Changes to a minibinder against an archaeal peroxiredoxin

The target was a thioredoxin-dependent peroxiredoxin from Archaea.

Target sequence: MGELVDGSVFKNGWTIIFFYPKASSPGCTIQACEFRDLSEDLSNVGAQIFGVSSDKKHHQLRFKEERGLDFSLLSDSKNELQKALGMKKSLGLLPGRVTFIVDSNGIIKDVFNSQLRFKQHAKRALNKLKQQ

Starting minibinder: SEAMRRAAGFYAKYTVYAMMGVLSEEEIEEIAEEFEKRAEKVKGNKELYEVYMEGLKVYLKTVEEEEKEKKEEEKENQ

A model of the two together, with the target as the first chain:
Amino acid sequence: MGELVDGSVFKNGWTIIFFYPKASSPGCTIQACEFRDLSEDLSNVGAQIFGVSSDKKHHQLRFKEERGLDFSLLSDSKNELQKALGMKKSLGLLPGRVTFIVDSNGIIKDVFNSQLRFKQHAKRALNKLKQQ
Amino acid sequence: SEAMRRAAGFYAKYTVYAMMGVLSEEEIEEIAEEFEKRAEKVKGNKELYEVYMEGLKVYLKTVEEEEKEKKEEEKENQ
């Protein structure tokens, strides 16, 4: 009852939520693989990683398995979470590439929005958390 | 602002929980009540109030969609 609300699953720290436009695309693959390559370092600073896109669950699972990702990929099939967090499509482009860092109290401490700096999403998250 | 980051962060965290499909019925209700409680505390700030209430709407919709998918999986496995 109180375990989830008191944060027993997420109590130990940081939640990294990274949004990507399309599972298995080259840019998303580079981004997700950098999170994978840094996942031990991120875990050592108390971070849990979630990837989110509008892809269906089976595509997310296939992407995760094919690239050996050790974190969950979640399906926001109608972009509702993305829209509520203030992410915008601009000029008809694919959904944005944004990473949120959320602390143990549920407070957003960083927002990084970059369409082309695929590896910087994970690197920035690690740098920010090391400075805590 | 700190208040806005708290509202959006709370929403993002618990909507991610809902997407994982691991919430019990009691947890679903407790989180929904917490959304409402936080919204009431900031009722005088329309922007913050709307973040919590829109977050609740999306959260409940996410929970409903996950329950629907679980039922479809059970039907396919019969």
């Amino acid at each position: 009852m109180g375990e989830l609300v008191d944060g027993s699953v997420f109590k130990n720290g940081w939640t990294i939520i990274f949004f990507y436009p399309k599972a298995s695309s080259p840019g998303c693959t580079i981004q997700a693989c950098e999170f994978r390559d840094l996942s031990e370092d991120l875990s050592n600073v108390g971070a849990q990683i979630f990837g989110v896109s509008s892809d269906k669950k089976h595509h997310q699972l296939r992407f995760k398995e094919e690239r050996g990702l050790d974190f969950s990929l979640l399906s926001d099939s109608k972009n509702e979470l993305q829209k509520a967090l203030g992410m915008k499509k601009s000029l008809g482009l694919l959904p944005g590439r944004v990473t949120f860092i959320v602390d143990s109290n549920g407070i957003i401490k960083d927002v990084f929005n970059s369409q082309l700096r695929f590896k910087q999403h994970a690197k920035r998250a690690l740098n920010k958390l090391k400075q805590q | 602002s700190e208040a806005m980051r708290r509202a959006a962060g709370f929403y993002a965290k618990y909507t991610v929980y809902a997407m994982m499909g691991v919430l019990s019925e009691e947890e679903i209700e407790e989180i929904a009540e917490e959304f409402e409680k936080r919204a009431e505390k900031v009722k005088g700030n329309k922007e913050l109030y709307e973040v919590y209430m829109e977050g609740l709407k999306v959260y409940l919709k996410t929970v409903e969609e996950e329950e629907k998918e679980k039922k479809e999986e059970e039907k396919e496995n019969q």

All structures and binding effects below were computed, and however plausible, none was measured.

Trial 1 combined A8P and M20A in the binder's first helix with I31V in its second, and computed binding went up sharply. Alanine kept methionine's contact with target F50 but gave up L74, valine lost isoleucine's contact with target V5, and proline only grazed the target. The binder shifted, its Y17 and R38 gaining hydrogen bonds to target T15 and the N105 backbone, while R5 and Y11 lost theirs. The gain could not be assigned to one change, and all three entered the incumbent, the best design so far.

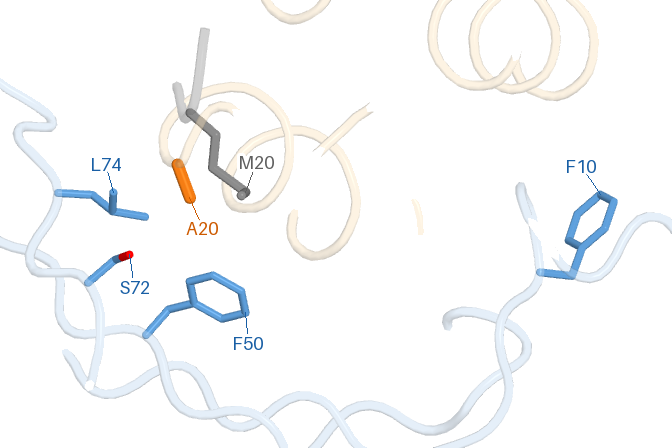
M20A near target F10, F50, S72 and L74, with the old side chain gray, the new one orange and target residues blue. These views use one predicted model apiece and draw its polar contacts as dashes; only those that persist from model to model count as bonds in the text.

Trial 2 restored methionine with A20M, and predicted affinity fell steeply. The longer side chain reached target S72 and L74 as well as F50, but binder Y17 lost its hydrogen bond to target T15. Extra bulk here probably kept the helix from seating well.

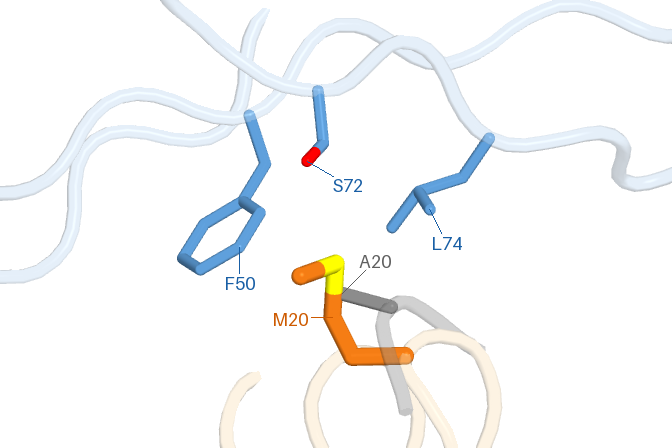
A20M beside target F50, S72 and L74.

Trial 3 made F10N, V31T and V51E, one in each helix, and ranked far worse. Binder F10 had shared a backbone hydrogen bond with target G106, while the valines had no stable target contacts. The variant could not be placed reliably, so the cost of these three polar replacements had no structural explanation.

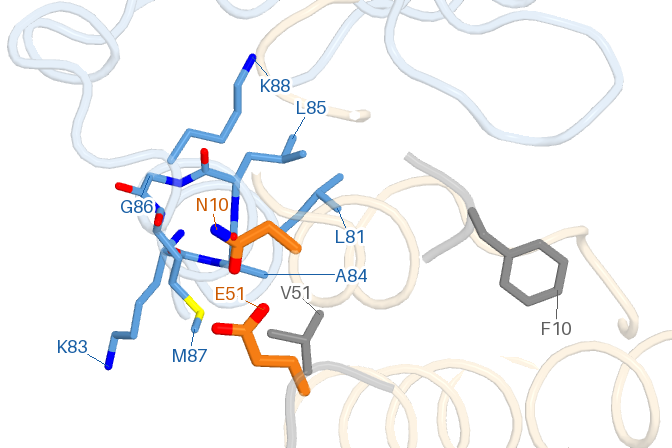
V51E and F10N laid onto the earlier pose, with target L81, K83, A84 and L85.

In trial 4, K13L in the first helix was predicted to weaken binding. Leucine still lay against target T15 but could not reproduce lysine's hydrogen bond to the target S104 backbone, which suggested that the polar tip mattered.

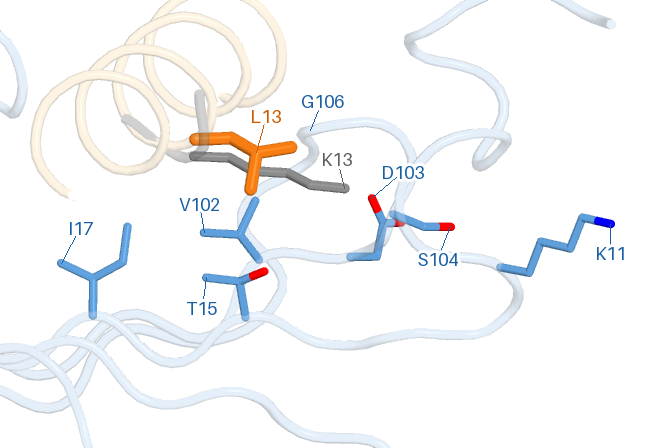
K13L among target T15, D103 and S104.

With K61R in the third helix, trial 5 made the modelled interaction stronger. Both side chains sat near the like charge of target K78, but arginine also formed a salt bridge with target E80, which lysine had made at the start and since lost. Arginine's broader charged group probably reached the acid more easily. The incumbent took K61R.

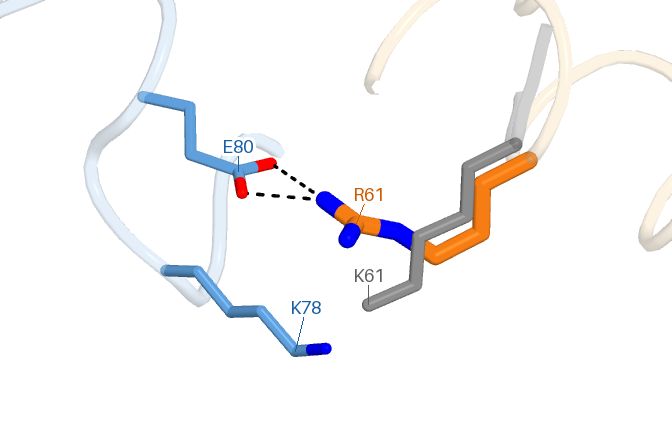
K61R with target K78 and E80.

Trial 6 put E2V, G9H and Y11R into the first helix, and computed binding dropped a long way. Valine lost glutamate's contact with target I107, and arginine kept tyrosine's contact with target A84 but not L81. Histidine added a hydrogen bond to the target I108 backbone, while binder F10 lost its own to G106. Crowding at the former glycine and a charge on a nonpolar patch were both possible causes.

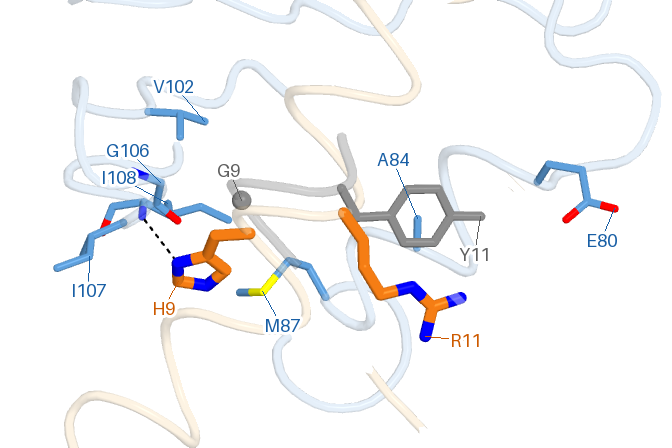
G9H and Y11R near target A84, G106 and I108.

Trial 7 joined P8A, V31A and E69D, and predicted affinity was much lower. Alanine at 8 brushed the same target residues as proline, and aspartate in the third helix kept the salt bridge to target K57. V31 had by now settled against target V9 and F10, and alanine lost both contacts. That was the clearest local loss, though its effect was not isolated.

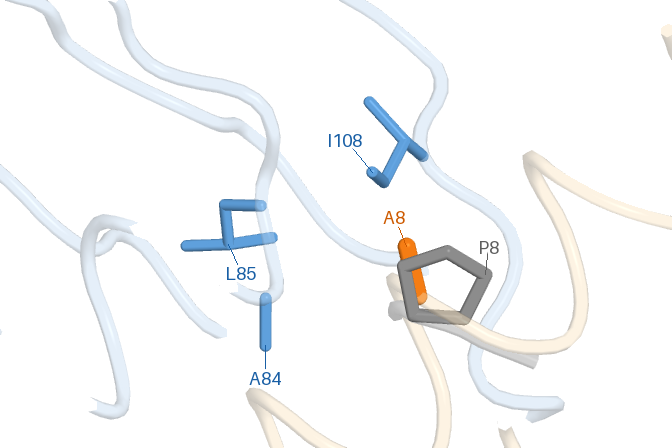
P8A beside target A84, L85 and I108.

Y14M, R61W and E66I, in trial 8, left the modelled interaction far weaker. Methionine in the first helix still touched target F10 but lacked tyrosine's hydrogen bond to the target V9 backbone. The other two changes removed the third helix's salt bridges to target E80 and K57. Any of these lost polar links could have contributed.

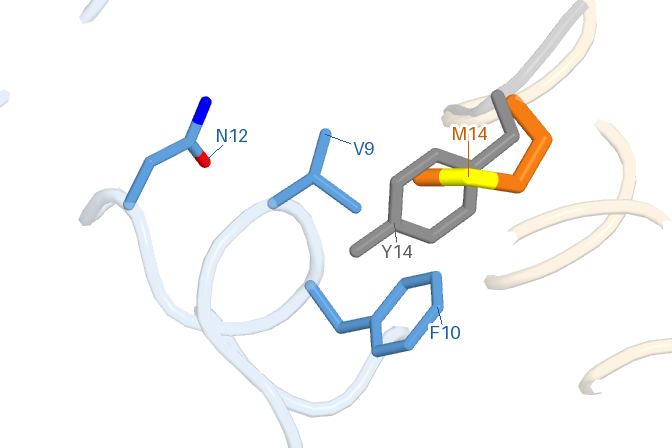
Y14M with target V9, F10 and N12.

Trial 9 tried A20T, which was predicted to weaken binding greatly. Threonine met target F50 as alanine had, but binder Y14 lost its hold on target V9. As with methionine, a side chain larger than alanine seemed to disturb the fit nearby.

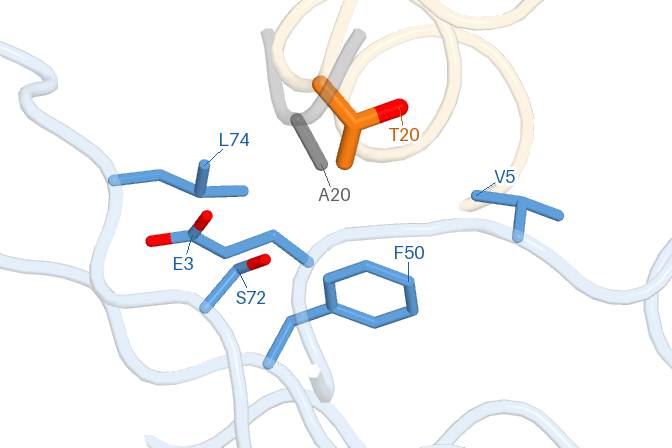
A20T near target F50, S72 and L74.

Trial 10, A12I in the first helix, ranked worse. Isoleucine added target I17 and F19 to alanine's contact with L85, but binder K13 and V58 came away from target T15 and E80. The site was nonpolar, yet apparently too tight for the branched side chain.

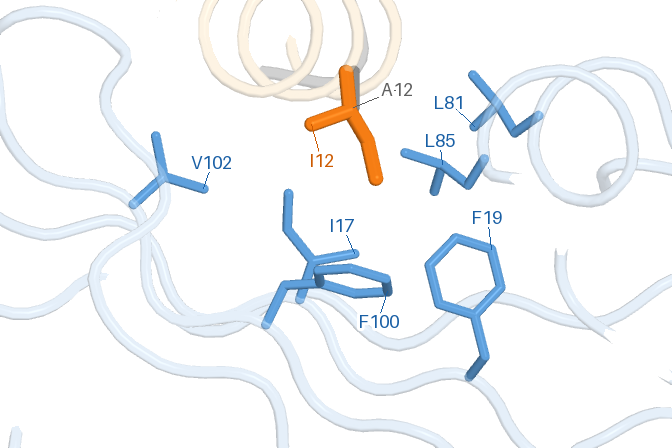
A12I among target I17, F19 and L85.

Under E2D, E30R and R61V in trial 11, computed binding went down. The shorter aspartate hardly reached target I107, arginine in the second helix kept glutamate's contact with target F10, and valine lost the salt bridge to target E80. That last loss was a likely contributor, given trial 5.

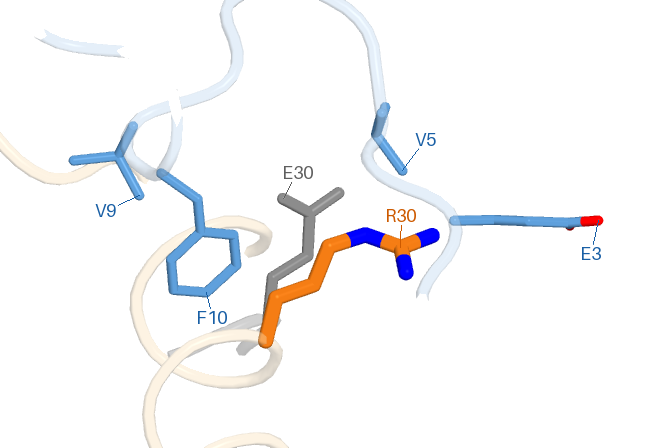
E30R near target V9 and F10.

Trial 12 repeated A20M, now alongside R61, and predicted affinity again fell heavily. Methionine touched only target F50 this time, as alanine did, and binder Y17 once more lost its hydrogen bond to target T15. This supported the idea that position 20 had little room.

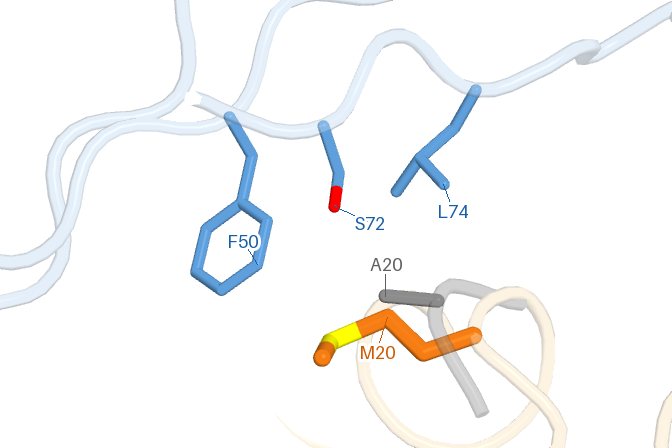
A20M with target F50, S72 and L74.

Trial 13 reversed a charge with E30K, and computed binding stayed about level. Glutamate had rested against target F10, whereas lysine only skimmed it and target D6. Charge seemed unimportant here, and the incumbent kept E30.

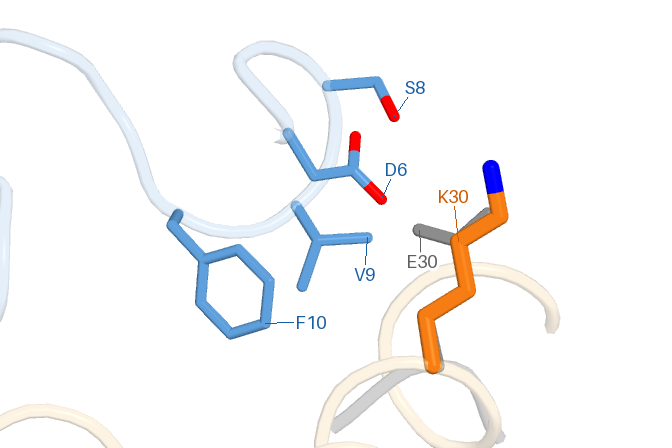
E30K beside target D6 and F10.

V31N, in trial 14, ranked far worse. Valine had nestled against target V9 and F10, and the variant had no dependable bound structure. A polar amide probably suited that nonpolar patch poorly, though harm to the binder's own fold was also possible.

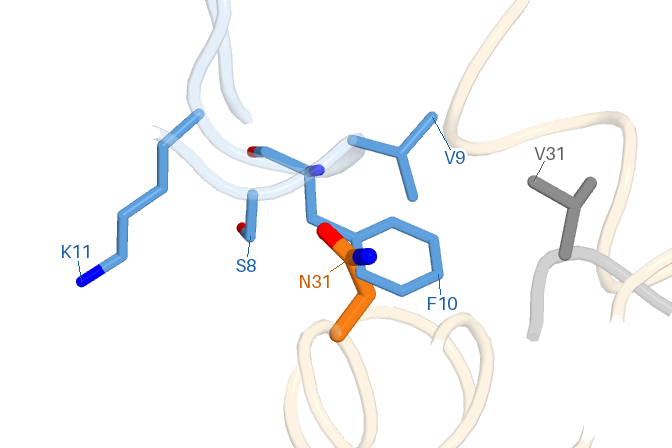
V31N laid onto the earlier pose, near target V9 and F10.

Trial 15 made T15V in the binder's first helix, and predicted affinity rose. Both residues touched target L81, and binder V16 now did too. Exchanging a hydroxyl for a methyl preserved the shape and probably suited the leucine better. T15V joined the incumbent.

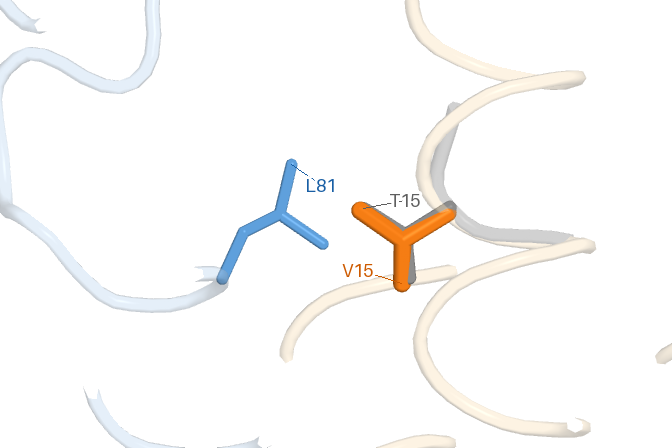
T15V against target L81.

In trial 16, R6E in the first helix left the modelled interaction essentially unchanged. Glutamate lay against target I107 as arginine had, suggesting that the contact depended on the carbon stem more than the charge. The incumbent kept R6.

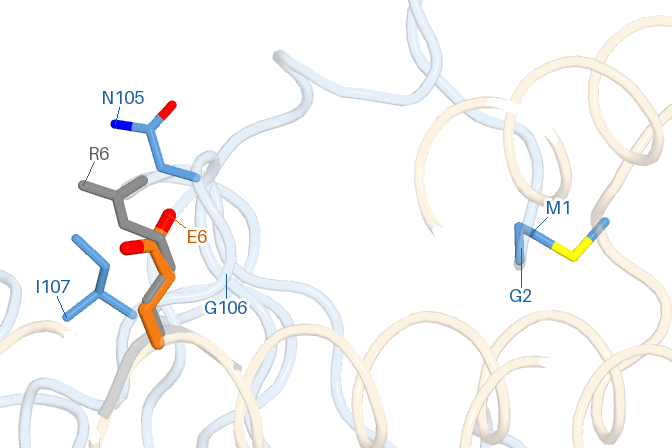
R6E near target G106 and I107.

The best design was that of trial 15, carrying A8P, T15V, M20A, I31V and K61R. It ranked far better than the start, and its interface was predicted with confidence.

Final sequence: SEAMRRAPGFYAKYVVYAMAGVLSEEEIEEVAEEFEKRAEKVKGNKELYEVYMEGLKVYLRTVEEEEKEKKEEEKENQ

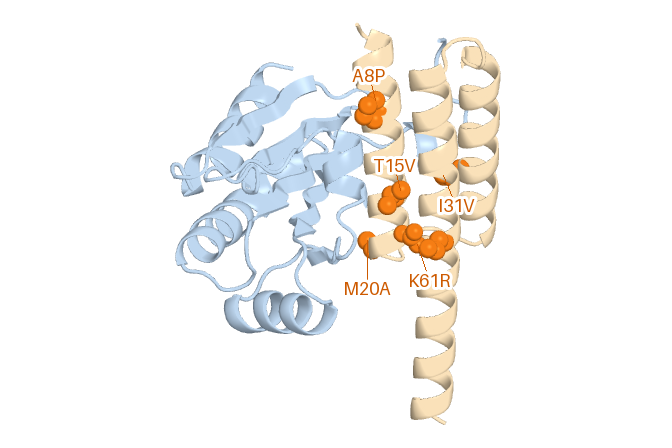
The final complex, with the target pale blue, the binder pale orange and side chains that differ from the start as orange spheres.

The predictions favored a first helix fitted closely to the target's nonpolar surface: alanine at binder position 12 against target L85, valine at 15 against L81, and alanine at 20 against F50. Binder V16, never varied, sat centrally against target I17, F50, L74 and L81. From the second helix, a modest hydrophobic side chain at 31 suited target V9 and F10.

Around that core, the predictions favored lysine at binder position 13 for the target S104 backbone and arginine at 61 for target E80. Binder Y14, which hydrogen-bonded to target V9, and the acids at 66 and 69, which paired with target K57, looked worth keeping but were never tested alone. Positions 6 and 30 tolerated either charge. The changes to avoid were added bulk at 12 or 20, even where it brought more contacts, a polar residue at 31, and nonpolar replacements at 13 or, less certainly, 61.